# Single substitutions in a minibinder against a GGDEF domain-containing protein

The target was a GGDEF domain-containing protein from unclassified Massilimicrobiota.

Target sequence (possibly a single domain): MYQTLGVKPSKSMLKLYEMIKKESHDEDLDIMEIQQELSRDEAYGAFLCEYGTFREIYTMQSRMMGRLGICSQLCLITILDHSQIEDQHSQKAIERMMTKVQDALLSGLRIGDVVCRLNVNQFVVLLPACHNDDAKSVMSRVLRKIKYSLNHTTLTIDFMVGEIMPKQ

Starting minibinder sequence: MSIRDLPPEERRKKIAVFWDILLDLADGDVEAAAKYLPLPYSSEEPTEEEREEAREVLREVVERRRRAA

The two are predicted to dock like this:
Amino acid sequence: MYQTLGVKPSKSMLKLYEMIKKESHDEDLDIMEIQQELSRDEAYGAFLCEYGTFREIYTMQSRMMGRLGICSQLCLITILDHSQIEDQHSQKAIERMMTKVQDALLSGLRIGDVVCRLNVNQFVVLLPACHNDDAKSVMSRVLRKIKYSLNHTTLTIDFMVGEIMPKQ
Amino acid sequence: MSIRDLPPEERRKKIAVFWDILLDLADGDVEAAAKYLPLPYSSEEPTEEEREEAREVLREVVERRRRAA
């Protein structure tokens, strides 16, 4: 489900929303209607989706791109645990780091950017209308604090960037 | 530590994942995918050795996909 939280609602507003959603017989309220009211100030908030949706978004973006000369960037983010012991603690450490990375991506990337949790230790990210140097700069900025926090651990985060050819 | 510092077997696996995604998005168009060489991020320009490694991985990925077809 797509969720945009550009402007921070008060804690009481979020709590009320959760209560209403819980009491509505599991019918989903259209969060888009609520978010439309709040969307005026949203400059950040990437879209999280599964890979099938990721491909469809790319396909639609590609249809717009060929005659306009718009390039996009694909980023693959990898979390590695270099400990010699692969056990439940390592798996939990990777999962906790995946959650932190996801939160950083969703809050630090722009509306229109797309994030997909590819597997247990990797994200793939689409950055539409973005030059390669800009993509590298954005990813470095978004991940910097997390990478710094890992300096005394066995975990590392790295990324790769490639330009996507628009289809003609 | 970066993907560049991994043992070659591990590094090449990460590069292969990226190539698979690029080829998938290019509908299997190898020439289109190959124009934009994906490399691990670095503040320094990639070496020719690093570029050639990525090309070798692409060739391996293409061969693997061809055999599976």
């Amino acid at each position: 489900m797509y969720q945009t939280l550009g402007v921070k609602p008060s804690k009481s507003m979020l709590k009320l929303y959760e209560m209403i959603k819980k009491e509505s017989h599991d019918e989903d309220l259209d969060i888009m209607e609520i978010q439309q009211e709040l969307s005026r100030d949203e400059a950040y908030g990437a879209f999280l989706c599964e890979y099938g949706t990721f491909r469809e978004i790319y396909t639609m973006q590609s249809r717009m791109m060929g005659r306009l000369g718009i390039c996009s960037q694909l980023c693959l983010i990898t979390i590695l645990d270099h400990s010699q012991i692969e056990d439940q603690h390592s798996q939990k450490a990777i999962e906790r780091m995946m959650t932190k990375v996801q939160d950083a991506l969703l809050s630090g990337l722009r509306i229109g950017d797309v994030v997909c949790r590819l597997n247990v230790n990797q994200f793939v990210v689409l950055l539409p209308a973005c030059h390669n140097d800009d993509a590298k700069s954005v990813m470095s900025r978004v991940l910097r604090k997390i990478k710094y926090s890992l300096n005394h651990t066995t975990l590392t985060i790295d990324f790769m960037v490639g330009e996507i050819m628009p289809k003609q | 530590m970066s993907i560049r510092d991994l043992p070659p077997e591990e590094r090449r696996k990460k590069i292969a994942v990226f190539w698979d995604i690029l080829l998938d998005l290019a509908d299997g168009d190898v020439e289109a995918a190959a124009k934009y060489l994906p490399l691990p991020y670095s503040s320094e320009e990639p070496t020719e050795e690093e570029r050639e490694e990525a090309r070798e991985v692409l060739r391996e990925v293409v061969e693997r996909r061809r055999r599976a077809a």

All structures and outcomes reported here were predicted by a structural model and, although plausible, have not been verified by experiment.

1. The starting design served as the first template. F18K replaced binder Phe18, which lay in helix 1 against target Leu74, Leu76, Met160, Val161 and Gly162. The mutant ranked lower and could not be placed reliably on the target. A charged amine was probably a poor match for this largely nonpolar strand surface.

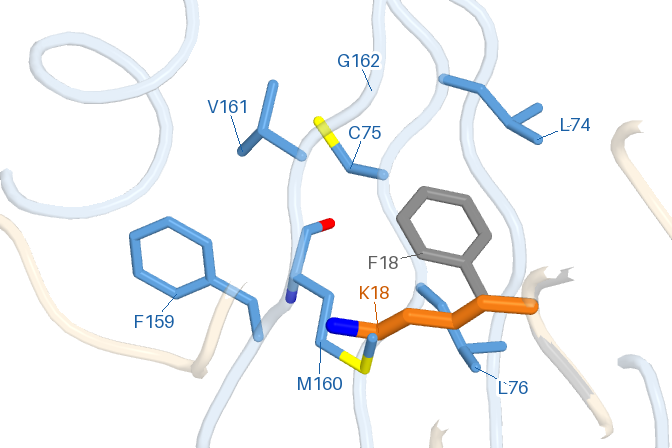
F18K overlaid on the template pose, with the old side chain in gray, the new one in orange and target residues, including Leu74, Leu76 and Met160, in blue. Each close-up shows one of several predicted models, with close polar atoms joined by dashes; the description keeps to bonds found in a majority of the models.

2. Binder Asp24, also in helix 1, formed a hydrogen bond with target Tyr51 and a salt bridge with target Arg55. D24N reduced predicted binding and left the binding mode uncertain. Asparagine is similar in size but neutral, which pointed to the lost charge as a likely cause.

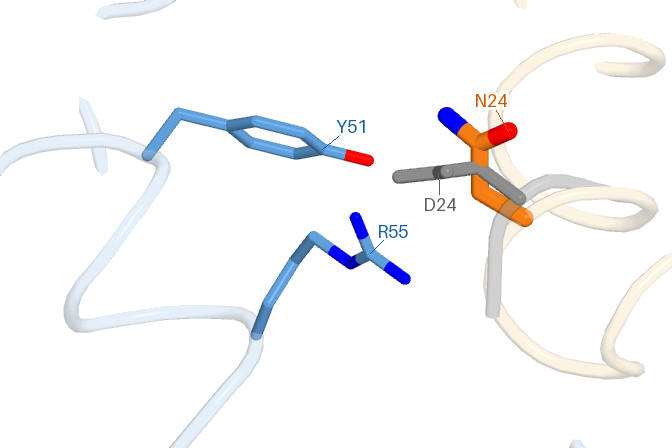
D24N overlaid on the template pose, beside target Tyr51 and Arg55.

3. P38W introduced a large aromatic group at binder Pro38, a loop residue that only grazed target Val161. This mutant ranked below the template. No dependable complex emerged, perhaps because the loop needed the rigidity of proline or had no room for an indole.

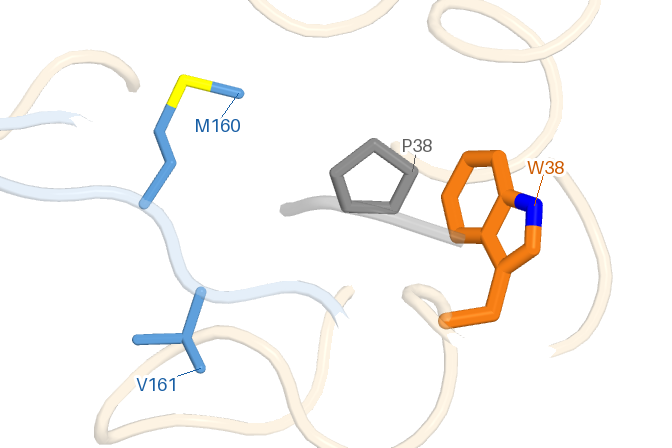
P38W overlaid on the template pose, near target Met160 and Val161.

4. At the binder's N-terminus, M1T shortened a side chain that rested on target His82 and Thr156. Predicted binding was reduced, and the binder's position became ill defined. Threonine may have lacked the reach to cover the same surface.

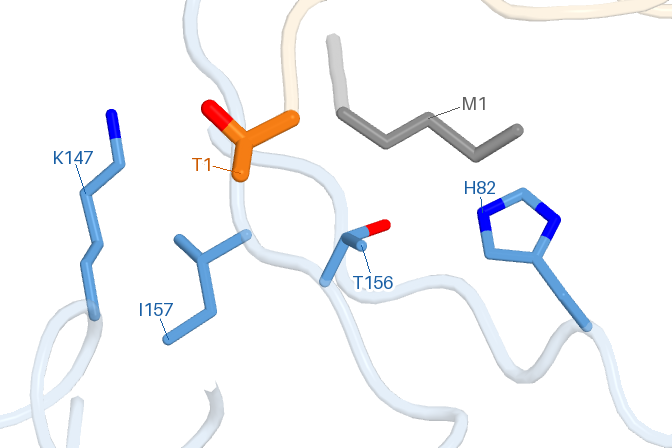
M1T overlaid on the template pose, with target His82, Lys147, Thr156 and Ile157.

5. F18Q placed a neutral, polar side chain where binder Phe18 covered the target strands around Leu74, Leu76 and Met160. It ranked lower, with no trustworthy placement. Because glutamine and lysine both fell short, loss of the hydrophobic ring was a likelier explanation than charge alone.

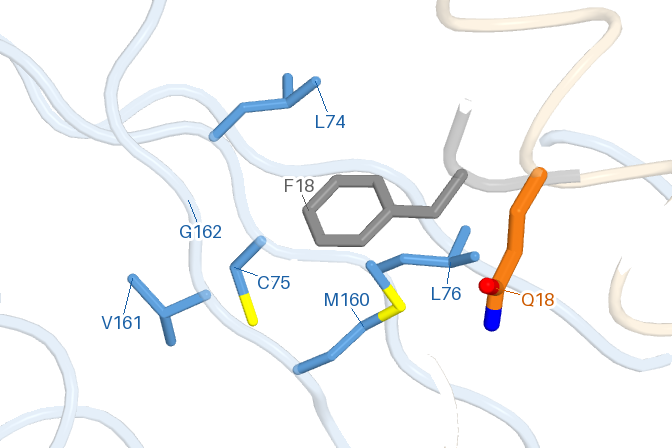
F18Q among target Leu74 to Leu76 and Met160 to Gly162.

6. R4G removed the side chain of binder Arg4, a loop residue without persistent target contact. Predicted binding was reduced, and the model did not settle on a complex. The contacts did not explain this, although such sensitivity suggested that the starting interface was marginal.

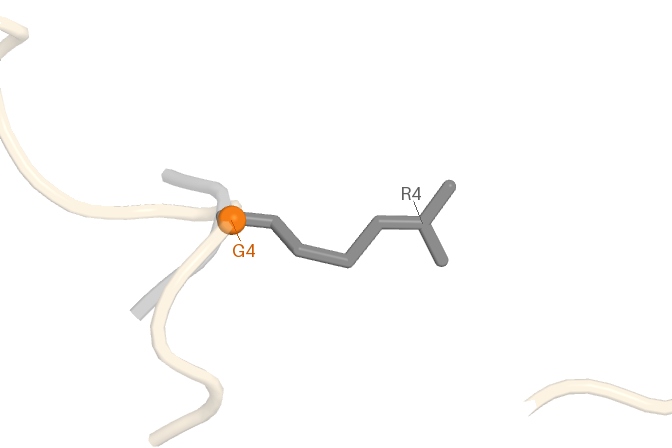
R4G overlaid on the template pose, with no target residue near enough to draw.

7. In helix 1, binder Ile21 sat against target Leu74 and Val124. Enlarging it through I21F gave a lower-ranking mutant whose orientation on the target was unresolved. The rigid ring was possibly too bulky for this site. The starting design remained the template.

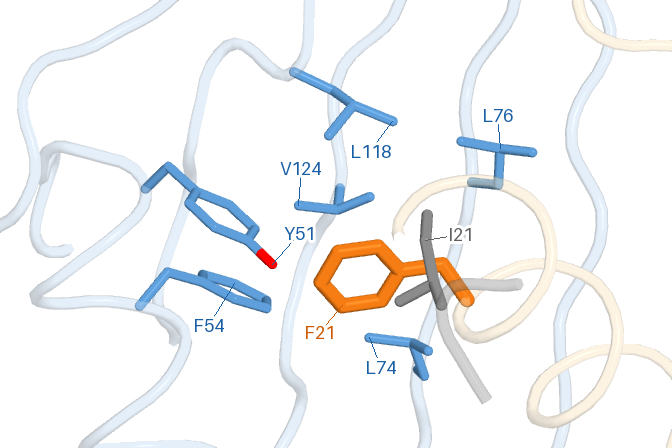
I21F with target residues including Tyr51, Leu74, Leu118 and Val124.

8. L22K exchanged binder Leu22, a helix 1 residue touching target Leu74, for lysine. The mutant ranked far higher and became the template. Lys22 donated a hydrogen bond to the backbone of target Glu163. Its long, amine-tipped chain probably helped to fix the helix in place by reaching a polar group that leucine could not use.

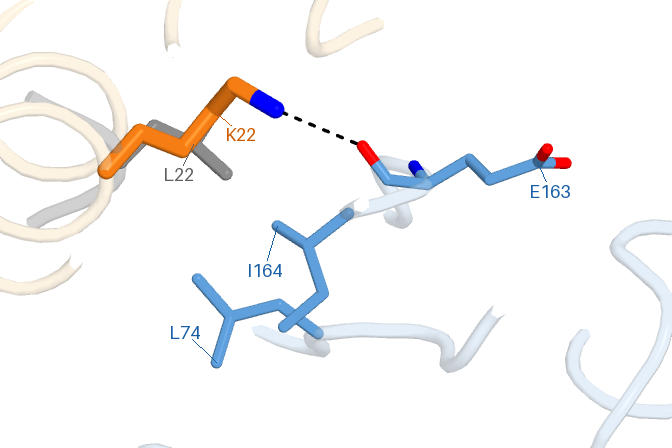
L22K beside target Leu74, Glu163 and Ile164.

9. Y41E altered binder Tyr41, a loop residue that leaned on target Lys136 and Phe159 and shared a main-chain hydrogen bond with the latter. Predicted binding improved, and the substitution was carried forward. Glu41 stayed against Phe159, hydrogen-bonded to its backbone and formed a salt bridge with target Lys147. Elsewhere, binder Lys14 gained a salt bridge with target Asp158 and binder Pro38 met target Met160, while binder Ile3 lost its backbone hydrogen bond to Asp158 and binder Leu6 left target Leu80. The new charge pairs presumably outweighed these losses.

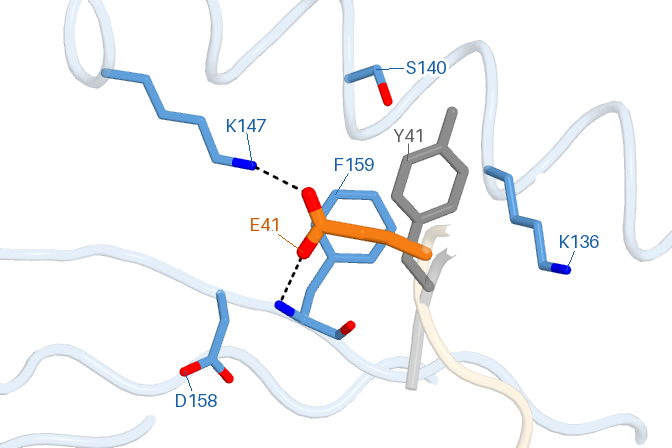
Y41E with target residues including Lys136, Lys147, Asp158 and Phe159.

10. I21V trimmed one carbon from binder Ile21, which by then contacted target Leu74, Leu118 and Val124. The mutant ranked higher, making I21V+L22K+Y41E the template. Valine retained those partners and added target Tyr51. Together with the earlier phenylalanine result, this suggested that a compact hydrophobic residue let the helix seat more closely.

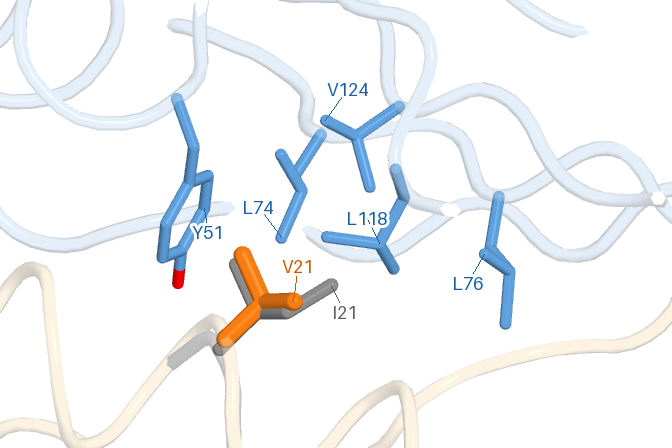
I21V among target Tyr51, Leu74, Leu76, Leu118 and Val124.

11. Binder Leu25, in helix 1, nestled among target Phe54, Arg55, Tyr58 and Leu74. With L25A, predicted binding was greatly reduced. Alanine reached only Tyr58, while binder Phe18 parted from target Cys75 and binder Val21 from target Val124. Leucine appeared to fill the space between the target's helix and strand, supporting the neighbouring packing as well.

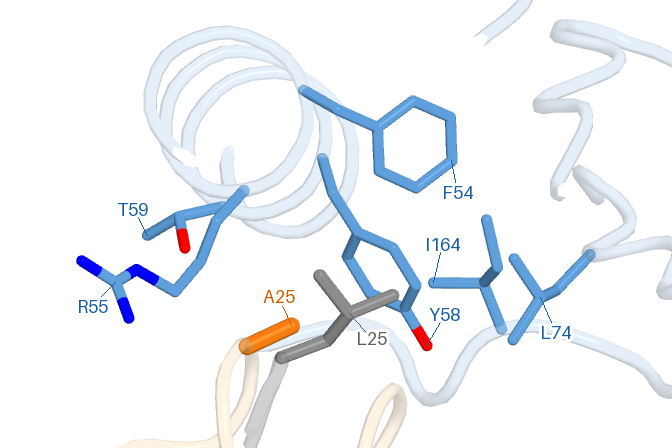
L25A with target residues including Phe54, Arg55, Tyr58 and Leu74.

12. D24E lengthened binder Asp24, which lay against target Tyr51 and Arg55, with a hydrogen bond to the former and a backbone hydrogen bond to the latter. The mutant ranked lower. Glutamate preserved the Tyr51 interactions but lost those with Arg55. Given the asparagine result, both the length and the charge of aspartate seemed to matter.

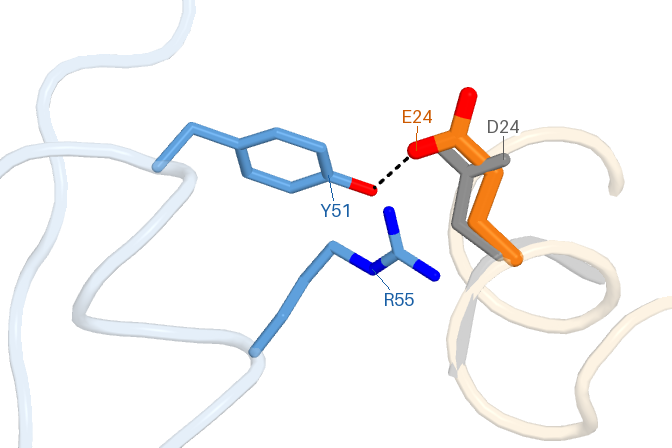
D24E beside target Tyr51 and Arg55.

13. K22S put a short polar residue in place of binder Lys22, which bonded to the backbone of target Glu163 and lay along target Ile164. Predicted binding was reduced. Serine, apparently too short for that bond, merely brushed target Leu74 and Ile164. Binder Phe18 also lost contact with target Cys75, and backbone hydrogen bonds from binder Pro40 and Glu41 to target Lys136 and Phe159, respectively, disappeared.

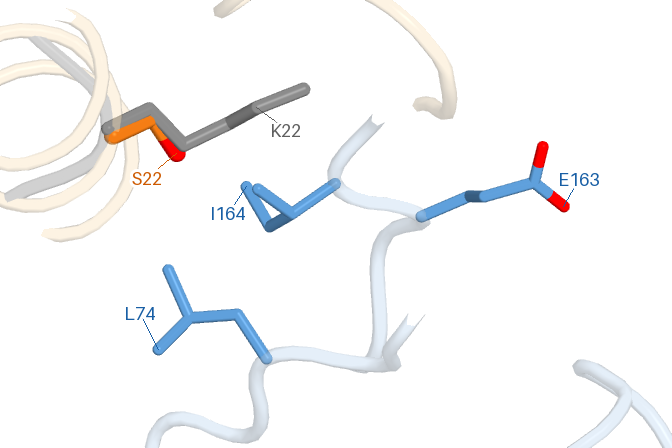
K22S near target Leu74, Glu163 and Ile164.

14. In the loop after helix 1, binder Asp27 formed a salt bridge with target Lys167. The D27G mutant ranked far below the template. Glycine made no lasting contact, and binder Val21 separated from target Val124. Binder Asp24 traded its backbone hydrogen bond to target Arg55 for a salt bridge. The missing link to Lys167, perhaps with added loop flexibility, probably loosened this end of the interface.

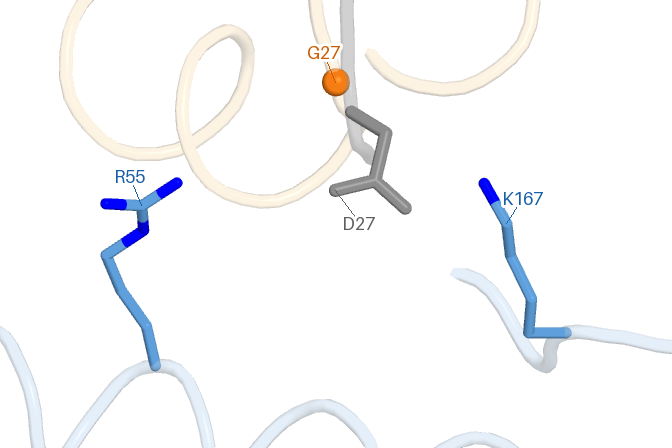
D27G with target Arg55 and Lys167.

15. L39F enlarged binder Leu39, a loop residue whose main chain was hydrogen-bonded to that of target Val161. Predicted binding was essentially unchanged, and the template was retained. The bond persisted, while binder Ile3 gained contact with target Asp158 and binder Pro40 lost its backbone hydrogen bond to target Lys136. The position probably tolerated the substitution because it acted through its backbone.

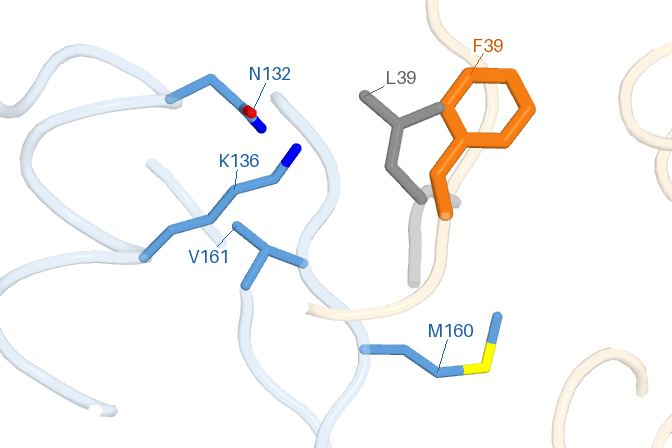
L39F near target Asn132, Lys136, Met160 and Val161.

16. K22R conserved the charge of binder Lys22, the partner of target Glu163 and Ile164. It ranked far lower. Arginine still bonded to the Glu163 backbone but lay against target Gly162 instead of Ile164, and binder Phe18 lost target Cys75. The broad guanidinium group may have disturbed the local fit, although these modest shifts did not fully explain so large a decline.

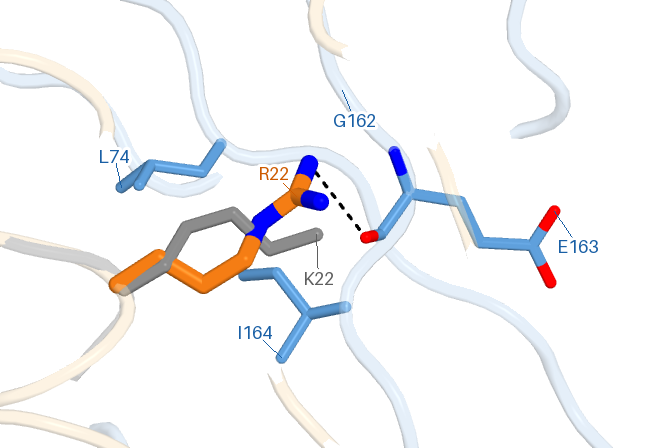
K22R beside target Leu74, Gly162, Glu163 and Ile164.

17. Y36F removed the hydroxyl from binder Tyr36, a loop residue resting on target Glu163 and Met165. The mutant ranked about level with the template and was not adopted. Phenylalanine kept the same partners, implying that the ring supplied the contact and the hydroxyl added little.

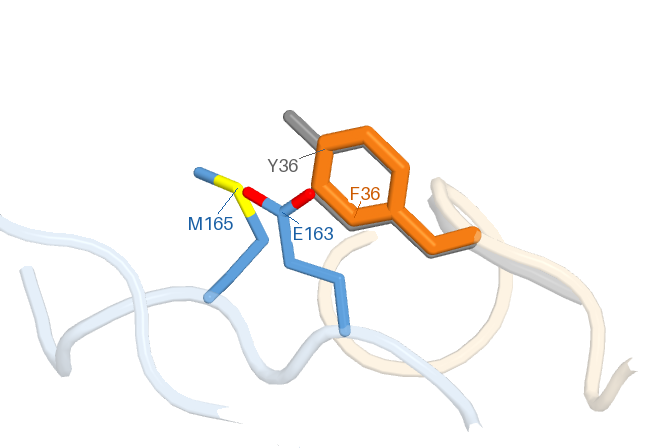
Y36F against target Glu163 and Met165.

The best design overall was I21V+L22K+Y41E, which ranked far above the starting design and had a confidently predicted interface.

Final sequence: MSIRDLPPEERRKKIAVFWDVKLDLADGDVEAAAKYLPLPESSEEPTEEEREEAREVLREVVERRRRAA

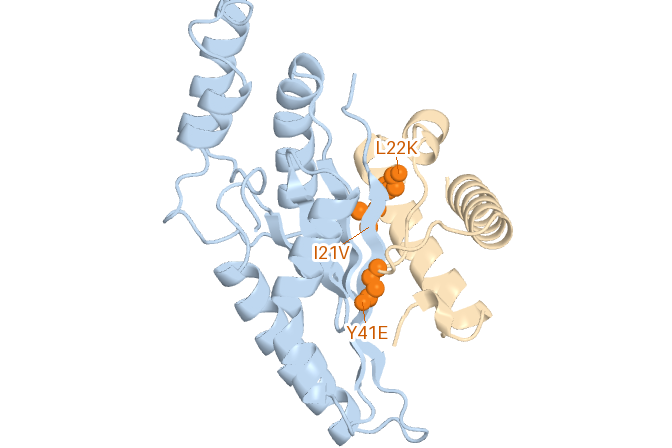
The final complex, with the target in pale blue, the binder in pale orange and the side chains of I21V+L22K+Y41E as orange spheres.

Taken together, the predictions favored a binder whose helix 1 presented a closely fitted hydrophobic face to the surface around target Leu74. This face comprised an aromatic Phe18 over the strands, a compact Val21 near target Leu118 and Val124, and a full-sized Leu25 against target Phe54 and Tyr58.

Around that core, they favored polar side chains of suitable reach: binder Lys22 for the backbone of target Glu163, binder Asp24 for target Tyr51 and Arg55, and binder Asp27 and Glu41 for target Lys167 and Lys147, respectively. Binder residues 39 and 41 also paired with the target backbone at Val161 and Phe159, and phenylalanine was tolerated without gain at binder positions 36 and 39.

The predictions disfavored polar residues at binder position 18, a bulky ring at 21, truncation at 25 and glycine at 27, as well as seemingly conservative exchanges at 22 and 24. Substitutions at binder Met1, Arg4 and Pro38 were also unfavorable, though each was tested only in the starting design.